# Shaping a nanobody against a Streptomyces peptidoglycan-binding protein

The starting design is a 124-residue nanobody set against a peptidoglycan-binding domain-containing protein from Streptomyces, possibly just one domain of it. Every structure here is a model, and every verdict on binding is a prediction drawn from that model rather than a measurement.

Target: MITRKRLALATATVALGSGLALGPAAGAFATAPQAAPARAAAEYSCANELYSGTAITKAGSPKKQVAEVQCLLKLFHGYSSLKADGLYGNKTHKAVYSFQKKKFPNKPSEWDGIVGKKTWAKLRAW

Starting nanobody: QVQLQESGGGLVQAGGSLRLSCATSTHLSNIKAVAWFRQAPGKEREFVAVLKIRDGSTDYANSVKNRFTISRDNAKNTVYLQMNSLKPEDTAVYYCAAVEKPDGGGITSLDFNWGQGTQVTVSS

Co-folded model of the target and the binder:
């Protein structure tokens, strides 16, 4: 009546074994409990200058250097929803790209989403 | 150096309103931006709102958009934070901070001059 495959699926490795609920089947399709919320990334307050230089700033750059870019964009250039977490991710890259389009409207070669000396100058000249 | 003095904090019930004032020691035309920050117990100081003096543009943290309004009175050298629909989560010390116009150049840094802060407590 009930197929062995359905009983095995109901009772097998997906079942509530000791480590199996968290093991390789964690990405499984079972009715998992609501996942714990992702840990919030730390955010700089933007209350103090974190970096005064002009080094190229992009993915993998030092946290305070990245956070300075994010703080300037957030506080002074209208990117108020940008998180100043010191991580040069996709949101920061897009914000810098958008900023470069605004500040260098006739120079598409400047729209690379990477903060070099020219972009640093525009971030600090408002 | 510009000096800043906050006032208008206090105790208010949830859903209520307060207006904070930030009096500056100089004419606002000598200032590039005035911002409000807040610090809840055990938390880092966080951005709330900014007013850029030259063009009057404003920006807000997402947590306070549509509830808080930053404004100014040039005659009184004062910047305001109108706080409406207050929530217990808004309980914090509120600080105003200012960036002065740089001498002879357009370079602006995150070098704020800070007020002493004013306590806002929102009871549930």
């Amino acid at each position: 009546m009930i197929t062995r495959k359905r009983l095995a699926l109901a009772t097998a490795t997906v079942a509530l074994g000791s480590g199996l609920a968290l093991g390789p089947a964690a990405g499984a399709f079972a009715t998992a409990p609501q996942a714990a919320p992702a840990r919030a990334a730390a955010e700089y307050s933007c209350a103090n200058e974190l970096y005064s230089g002009t080094a190229i700033t992009k993915a993998g750059s030092p946290k305070k250097q990245v956070a300075e870019v994010q703080c300037l964009l957030k506080l002074f250039h209208g990117y108020s929803s940008l998180k100043a977490d010191g991580l040069y991710g996709n949101k920061t890259h897009k914000a810098v790209y958008s900023f470069q389009k605004k500040k260098f409207p006739n120079k598409p070669s400047e729209w690379d989403g990477i903060v070099g000396k020219k972009t640093w100058a525009k971030l600090r000249a408002w | 150096q510009v000096q800043l003095q906050e006032s208008g904090g206090g105790l208010v019930q949830a859903g209520g309103s307060l207006r904070l004032s930030c009096a500056t020691s100089t004419h606002l035309s000598n200032i590039k931006a005035v911002a409000w920050f807040r610090q809840a117990p055990g938390k880092e100081r966080e951005f709330v709102a900014v007013l850029k003096i030259r063009d009057g543009s404003t920006d807000y943290a997402n947590s306070v958009k549509n509830r808080f309004t930053i404004s100014r009175d040039n005659a009184k050298n004062t910047v305001y934070l109108q706080m409406n629909s207050l929530k217990p989560e808004d309980t914090a010390v509120y600080y105003c901070a200012a960036v002065e116009k740089p001498d002879g150049g357009g370079i602006t840094s995150l070098d704020f001059n800070w007020g002493q802060g004013t306590q806002v407590t929102v009871s549930s």

Numbering runs sequentially along each chain, with no antibody scheme. From the binder's CDR3, L110 lies against the target's helical L72 and F76 and loop residues N48 and E49, while F112 rests on target L75. Binder K32, A33, K52 and T108 gather around the target's terminal W126. The framework joins in too: binder F37 meets target C46 and A47, and binder F47 meets L75.

Each step mutates the best design so far, called the template, and is compared with it.

## Step 1: F112R

What happens when the binder's F112, in CDR3, becomes arginine?

Result: Computed binding goes down sharply. The phenylalanine lies against target L75, whereas the arginine variant has no reliable pose. A charged side chain is probably a poor partner for this nonpolar leucine. The template keeps F112.

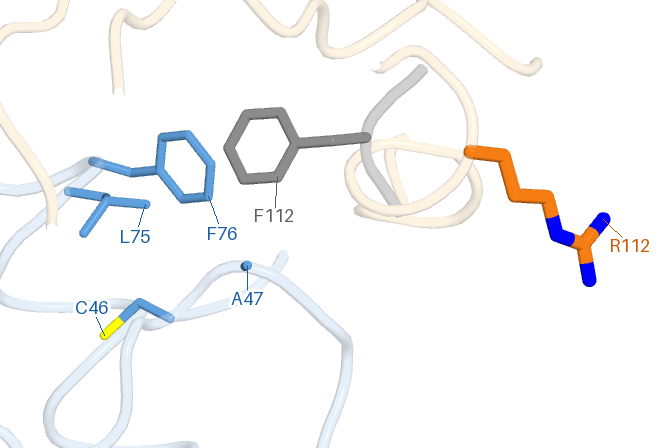
F112R overlaid on the template's pose near target C46, A47, L75 and F76, with the old side chain gray, the new one orange and target residues blue. Throughout, dashed lines are the polar contacts of just the one model drawn; the description keeps to bonds found in a majority of the models.

## Step 2: V50Q

How does the binder respond to glutamine in place of V50, in CDR2?

Result: V50Q is a much poorer predicted binder. Valine only grazes target L75, and with glutamine the model cannot place the binder with confidence. So light a contact explains little, though the position may lack room for a longer side chain. Valine stays.

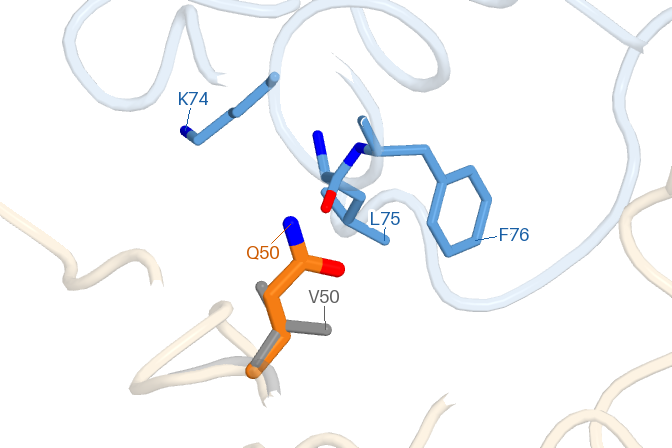
V50Q overlaid on the template's pose, beside target K74, L75 and F76.

## Step 3: L110K

What does lysine do at the binder's CDR3 position 110?

Result: The mutation is computed to be unfavorable. Leucine nestles against target N48, E49, L72 and F76, and its backbone hydrogen-bonds to that of E49. Lysine yields no dependable pose. Its charge could in principle pair with E49, but the nonpolar L72 and F76 seem to matter more. The template is unchanged.

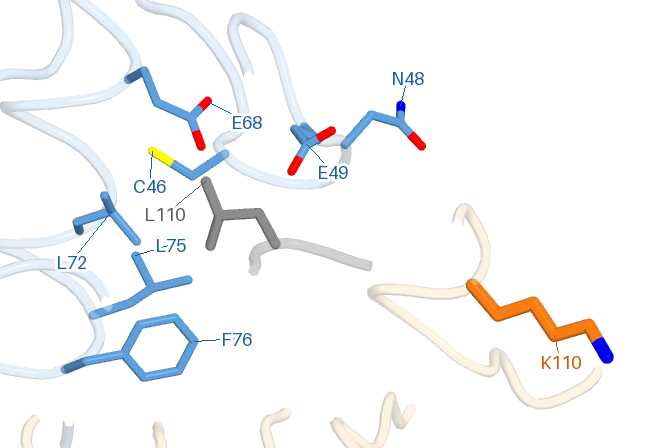
L110K overlaid on the template's pose, among target N48, E49, L72 and F76.

## Step 4: G106R

What follows from replacing the binder's G106, also in CDR3, with arginine?

Result: G106R underperforms in silico. The glycine has no lasting contact with the target and the variant's placement is uncertain, so contacts do not explain the loss. The loop may need glycine's backbone freedom. G106 is retained.

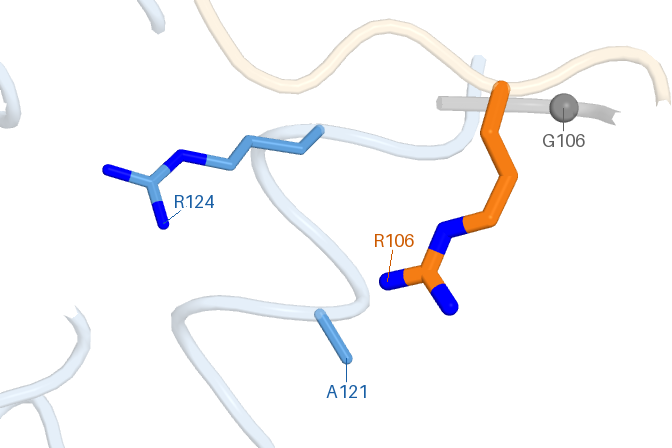
G106R overlaid on the template's pose, near target A121 and R124.

## Step 5: A33N

Moving to CDR1, how does asparagine compare with the binder's A33?

Result: Computed binding goes down by a wide margin. Alanine's methyl group sits against target W126, and the asparagine variant finds no convincing pose. A larger, polar group may fit badly beside the tryptophan ring. Alanine remains.

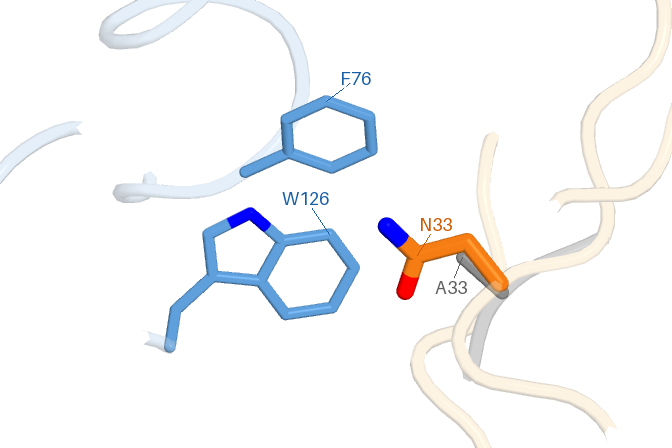
A33N overlaid on the template's pose, with target F76 and W126.

## Step 6: F112L

Back in CDR3, what is the effect of leucine at binder position 112?

Result: F112L is computed to be strongly unfavorable. The model with phenylalanine against target L75 gives way to one with no trustworthy pose. Leucine is nonpolar too, which suggests that the ring's size or flat shape counts as well. The mutation is dropped.

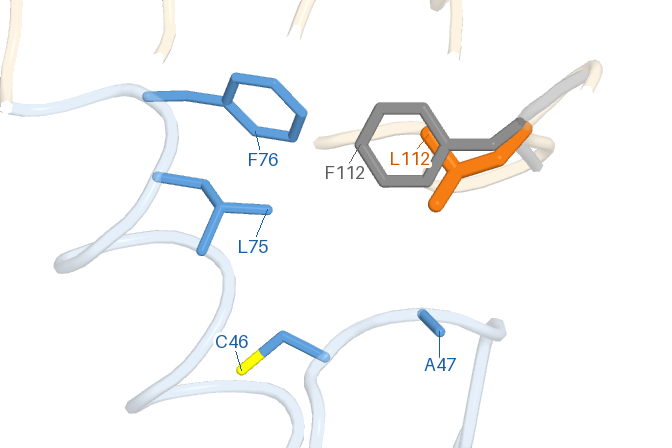
F112L overlaid on the template's pose, near target C46, A47, L75 and F76.

## Step 7: L110Y

How does tyrosine fare in place of the binder's L110?

Result: L110Y outperforms the template in silico. Like leucine, tyrosine lies against target N48, E49, L72 and F76, and it also reaches L75. A hydrogen bond to the N48 backbone replaces the backbone bond with E49. A broad ring with a polar tip plausibly suits a site where a nonpolar helix face meets exposed loop backbone. This variant becomes the template.

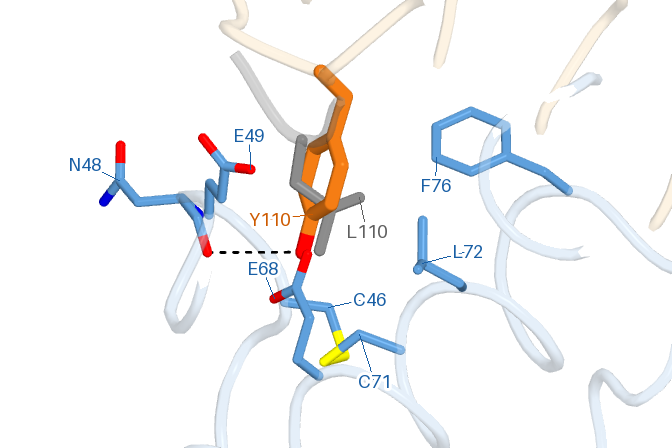
L110Y among target C46, N48, E49, L72 and F76.

## Step 8: Y110N

What if the binder's new Y110 becomes asparagine?

Result: Y110N is a poorer predicted binder. Tyrosine bonds to the target's N48 backbone and covers L72, L75 and F76, while asparagine leaves the pose in doubt. An amide can form hydrogen bonds, but it probably cannot replace the ring's nonpolar surface. Y110 stays.

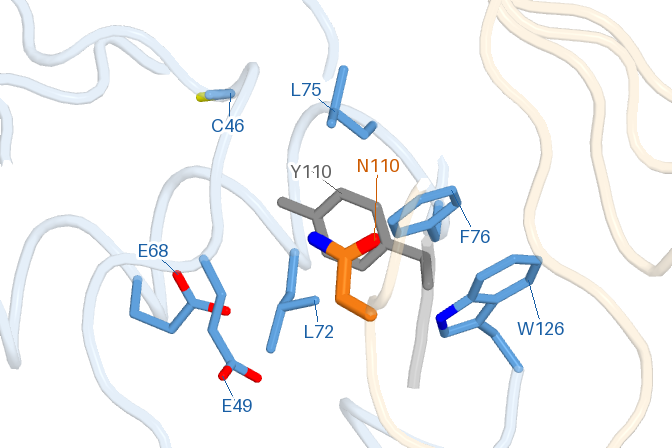
Y110N with target C46, E49, L72, L75 and F76.

## Step 9: F112L

With Y110 now in the binder's CDR3, how does F112L behave?

Result: Again, computed binding goes down steeply. In this template F112 only skims target C46, A47, L75 and F76, yet the leucine variant cannot be placed reliably. Such faint contacts hardly account for the loss; the ring may also brace the binder's own loop. F112 is kept.

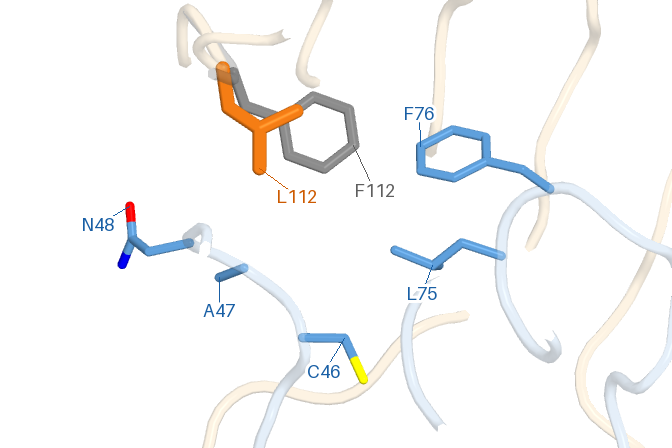
F112L overlaid on the template's pose, near target C46, A47, N48, L75 and F76.

## Step 10: A33F

What does phenylalanine bring to the binder's CDR1 position 33?

Result: A33F underperforms badly in silico. Alanine touches target W126, and although two aromatic rings can stack, this variant has no credible pose. Since polar asparagine and nonpolar phenylalanine both lose, limited space is the likeliest shared cause. The template retains A33.

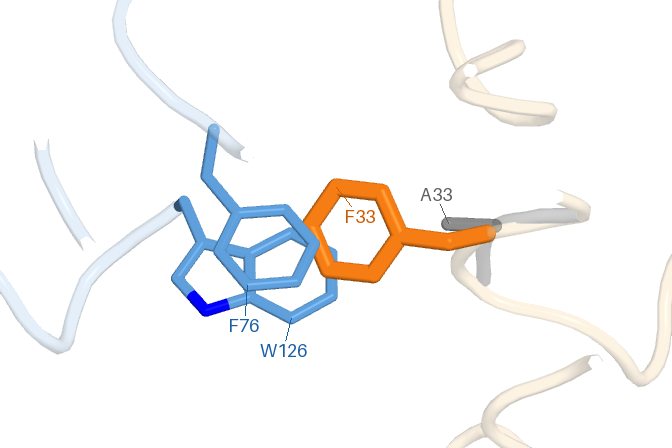
A33F overlaid on the template's pose, beside target F76 and W126.

## Step 11: K52M

How does methionine compare with the binder's K52, in CDR2?

Result: The exchange is computed to be highly unfavorable. Lysine donates a hydrogen bond to the backbone of target F76, and with methionine no clear pose emerges. Methionine has similar length but no amino group, so that bond, or the positive charge behind it, appears important. K52 stays.

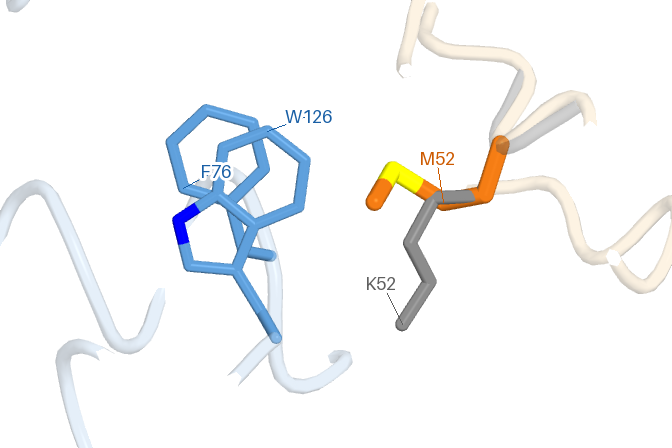
K52M overlaid on the template's pose, with target F76 and W126.

## Step 12: S109D

What happens with aspartate at the binder's S109, in CDR3?

Result: S109D is a far poorer predicted binder. Serine just brushes target E49, and the aspartate variant's position is unresolved. Bringing one negative charge close to another may cause repulsion, and the extra bulk could also strain the loop. The template does not change.

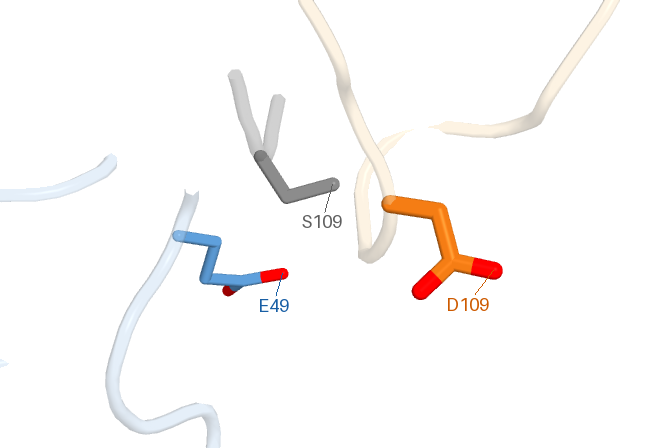
S109D overlaid on the template's pose, next to target E49.

## Step 13: S109G

And what happens with glycine at the same binder position?

Result: Computed binding goes up. Glycine keeps serine's faint contact with target E49 and adds an equally faint one with W126, too little to explain the gain. Removing the side chain may let the loop settle more comfortably around binder Y110. S109G joins L110Y in the template.

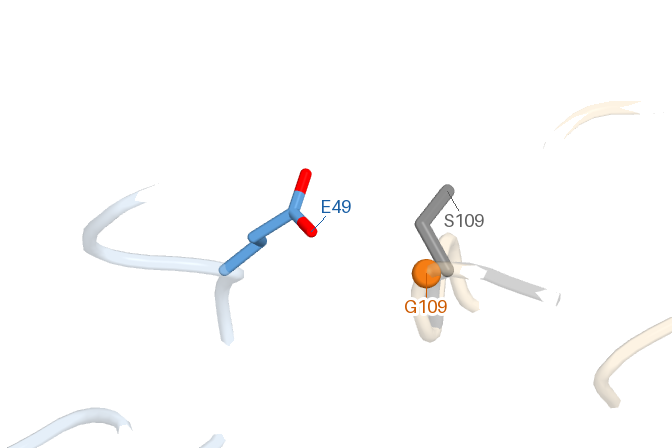
S109G next to target E49.

## Step 14: T108D

One residue earlier in CDR3, how does aspartate serve in place of the binder's T108?

Result: T108D underperforms heavily in silico. Threonine now makes only glancing contact with target R124. Aspartate might pair with that arginine, but the variant gives no secure pose, and the contacts do not say why. A nearby opposite charge is no guarantee of a salt bridge. T108 remains.

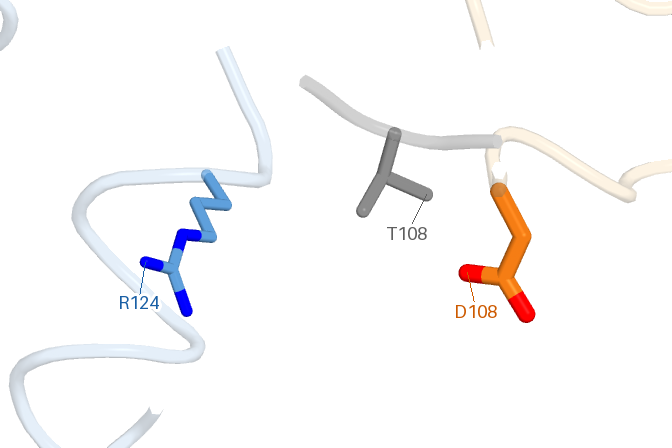
T108D overlaid on the template's pose, near target R124.

## Step 15: V50I

What does isoleucine do at the binder's CDR2 position 50?

Result: V50I is computed to be unfavorable. Valine lightly touches target L75 and F76; isoleucine presses on F76, and binder F112 gains contact with target A47. The added contacts therefore do not explain the outcome. As with glutamine, a larger side chain may crowd this spot. V50 is kept.

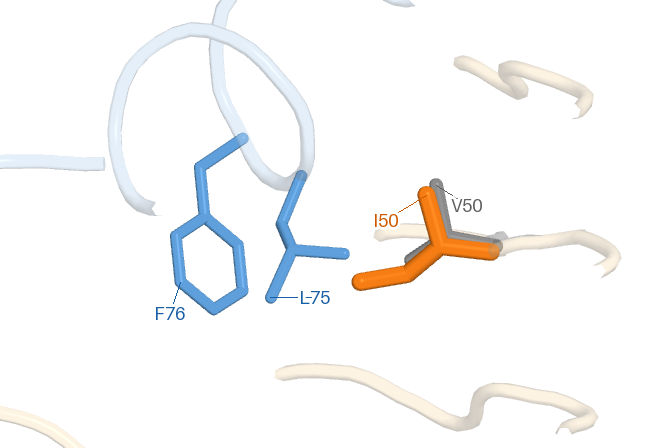
V50I beside target L75 and F76.

## Step 16: Y110N

With G109 as its neighbor, how does asparagine fare at binder position 110?

Result: Computed binding goes down, this time drastically. Here tyrosine spreads over target C46, N48, E49, C71, L72, L75 and F76 and still bonds to the N48 backbone. Asparagine again produces no reliable pose, presumably because it is too small and polar to fill that site. The template keeps Y110.

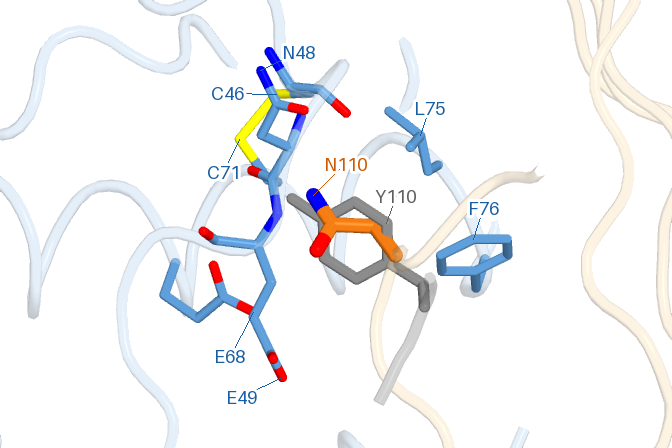
Y110N overlaid on the template's pose, among target C46, N48, E49, C71, L75 and F76.

## Step 17: F112Y

What is the effect of tyrosine at the binder's CDR3 position 112?

Result: F112Y is a much poorer predicted binder. Phenylalanine rests on target L75, and adding just a hydroxyl leaves the pose undetermined. Together with arginine and leucine, this suggests a snug, nonpolar space matched to phenylalanine's shape. F112 stays.

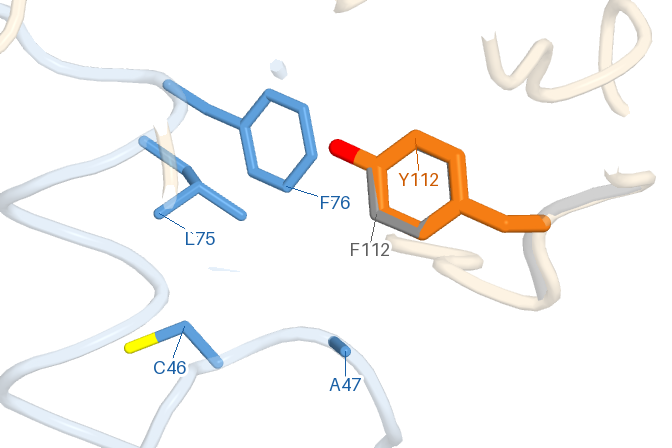
F112Y overlaid on the template's pose, near target C46, A47, L75 and F76.

## Step 18: D59Y

How does tyrosine compare with the binder's D59, in CDR2?

Result: D59Y outperforms the template in silico. Aspartate hydrogen-bonds to target S80, whereas tyrosine lies across F76, H77 and G78, where the helix runs into a loop. Elsewhere, binder I107 gains contact with target A125. Covering this surface with a ring seems to be worth more than the lost bond. The mutation is carried forward.

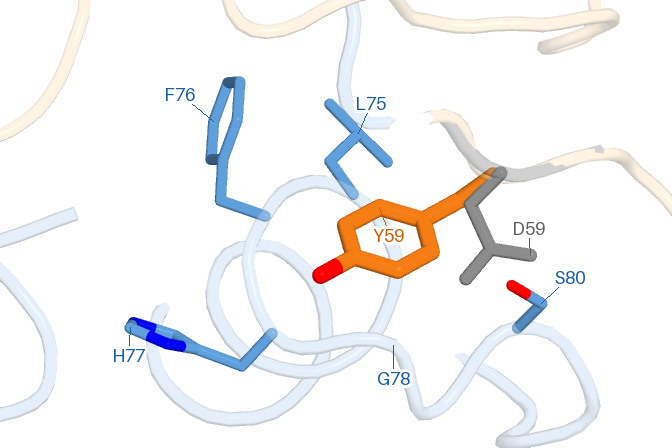
D59Y, with the earlier binder overlaid on the new pose, near target F76, H77, G78 and S80.

## The final design and what the target asks for

The best design is D59Y/S109G/L110Y, a far better predicted binder than the start, with a confidently modeled interface.

Final nanobody: QVQLQESGGGLVQAGGSLRLSCATSTHLSNIKAVAWFRQAPGKEREFVAVLKIRDGSTYYANSVKNRFTISRDNAKNTVYLQMNSLKPEDTAVYYCAAVEKPDGGGITGYDFNWGQGTQVTVSS

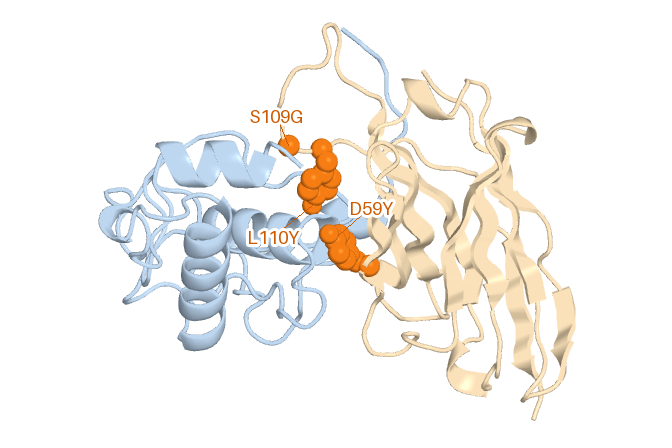
The whole final complex, with the target pale blue, the binder pale orange and the side chains that differ from the start as orange spheres.

The predictions favor aromatic cover of the target's L72, L75 and F76 and the loops beside them. Binder position 110 does best with tyrosine, which combines nonpolar packing with hydrogen bonds to the target's C46 and N48 backbone in the final model. Position 59 also prefers tyrosine to the original aspartate, while 112 prefers phenylalanine to every alternative tried.

Around those rings, the models favor small binder residues: alanine at 33 against target W126, valine at 50 against F76, and glycine at 106 and 109. They also favor lysine at 52, bonded to the target's F76 backbone. The final model shows a salt bridge from binder D111 to target R6 and framework contacts with target L7, C46, A47, L75 and S81, but no step tests those binder positions.

The predictions argue against extra bulk at binder positions 33, 50 and 106, lysine or asparagine at 110, aspartate at 108 or 109, and replacing K52 with methionine. Even changes as modest as V50I and F112Y lower computed binding, so this target appears to ask for a close match in shape as well as chemistry.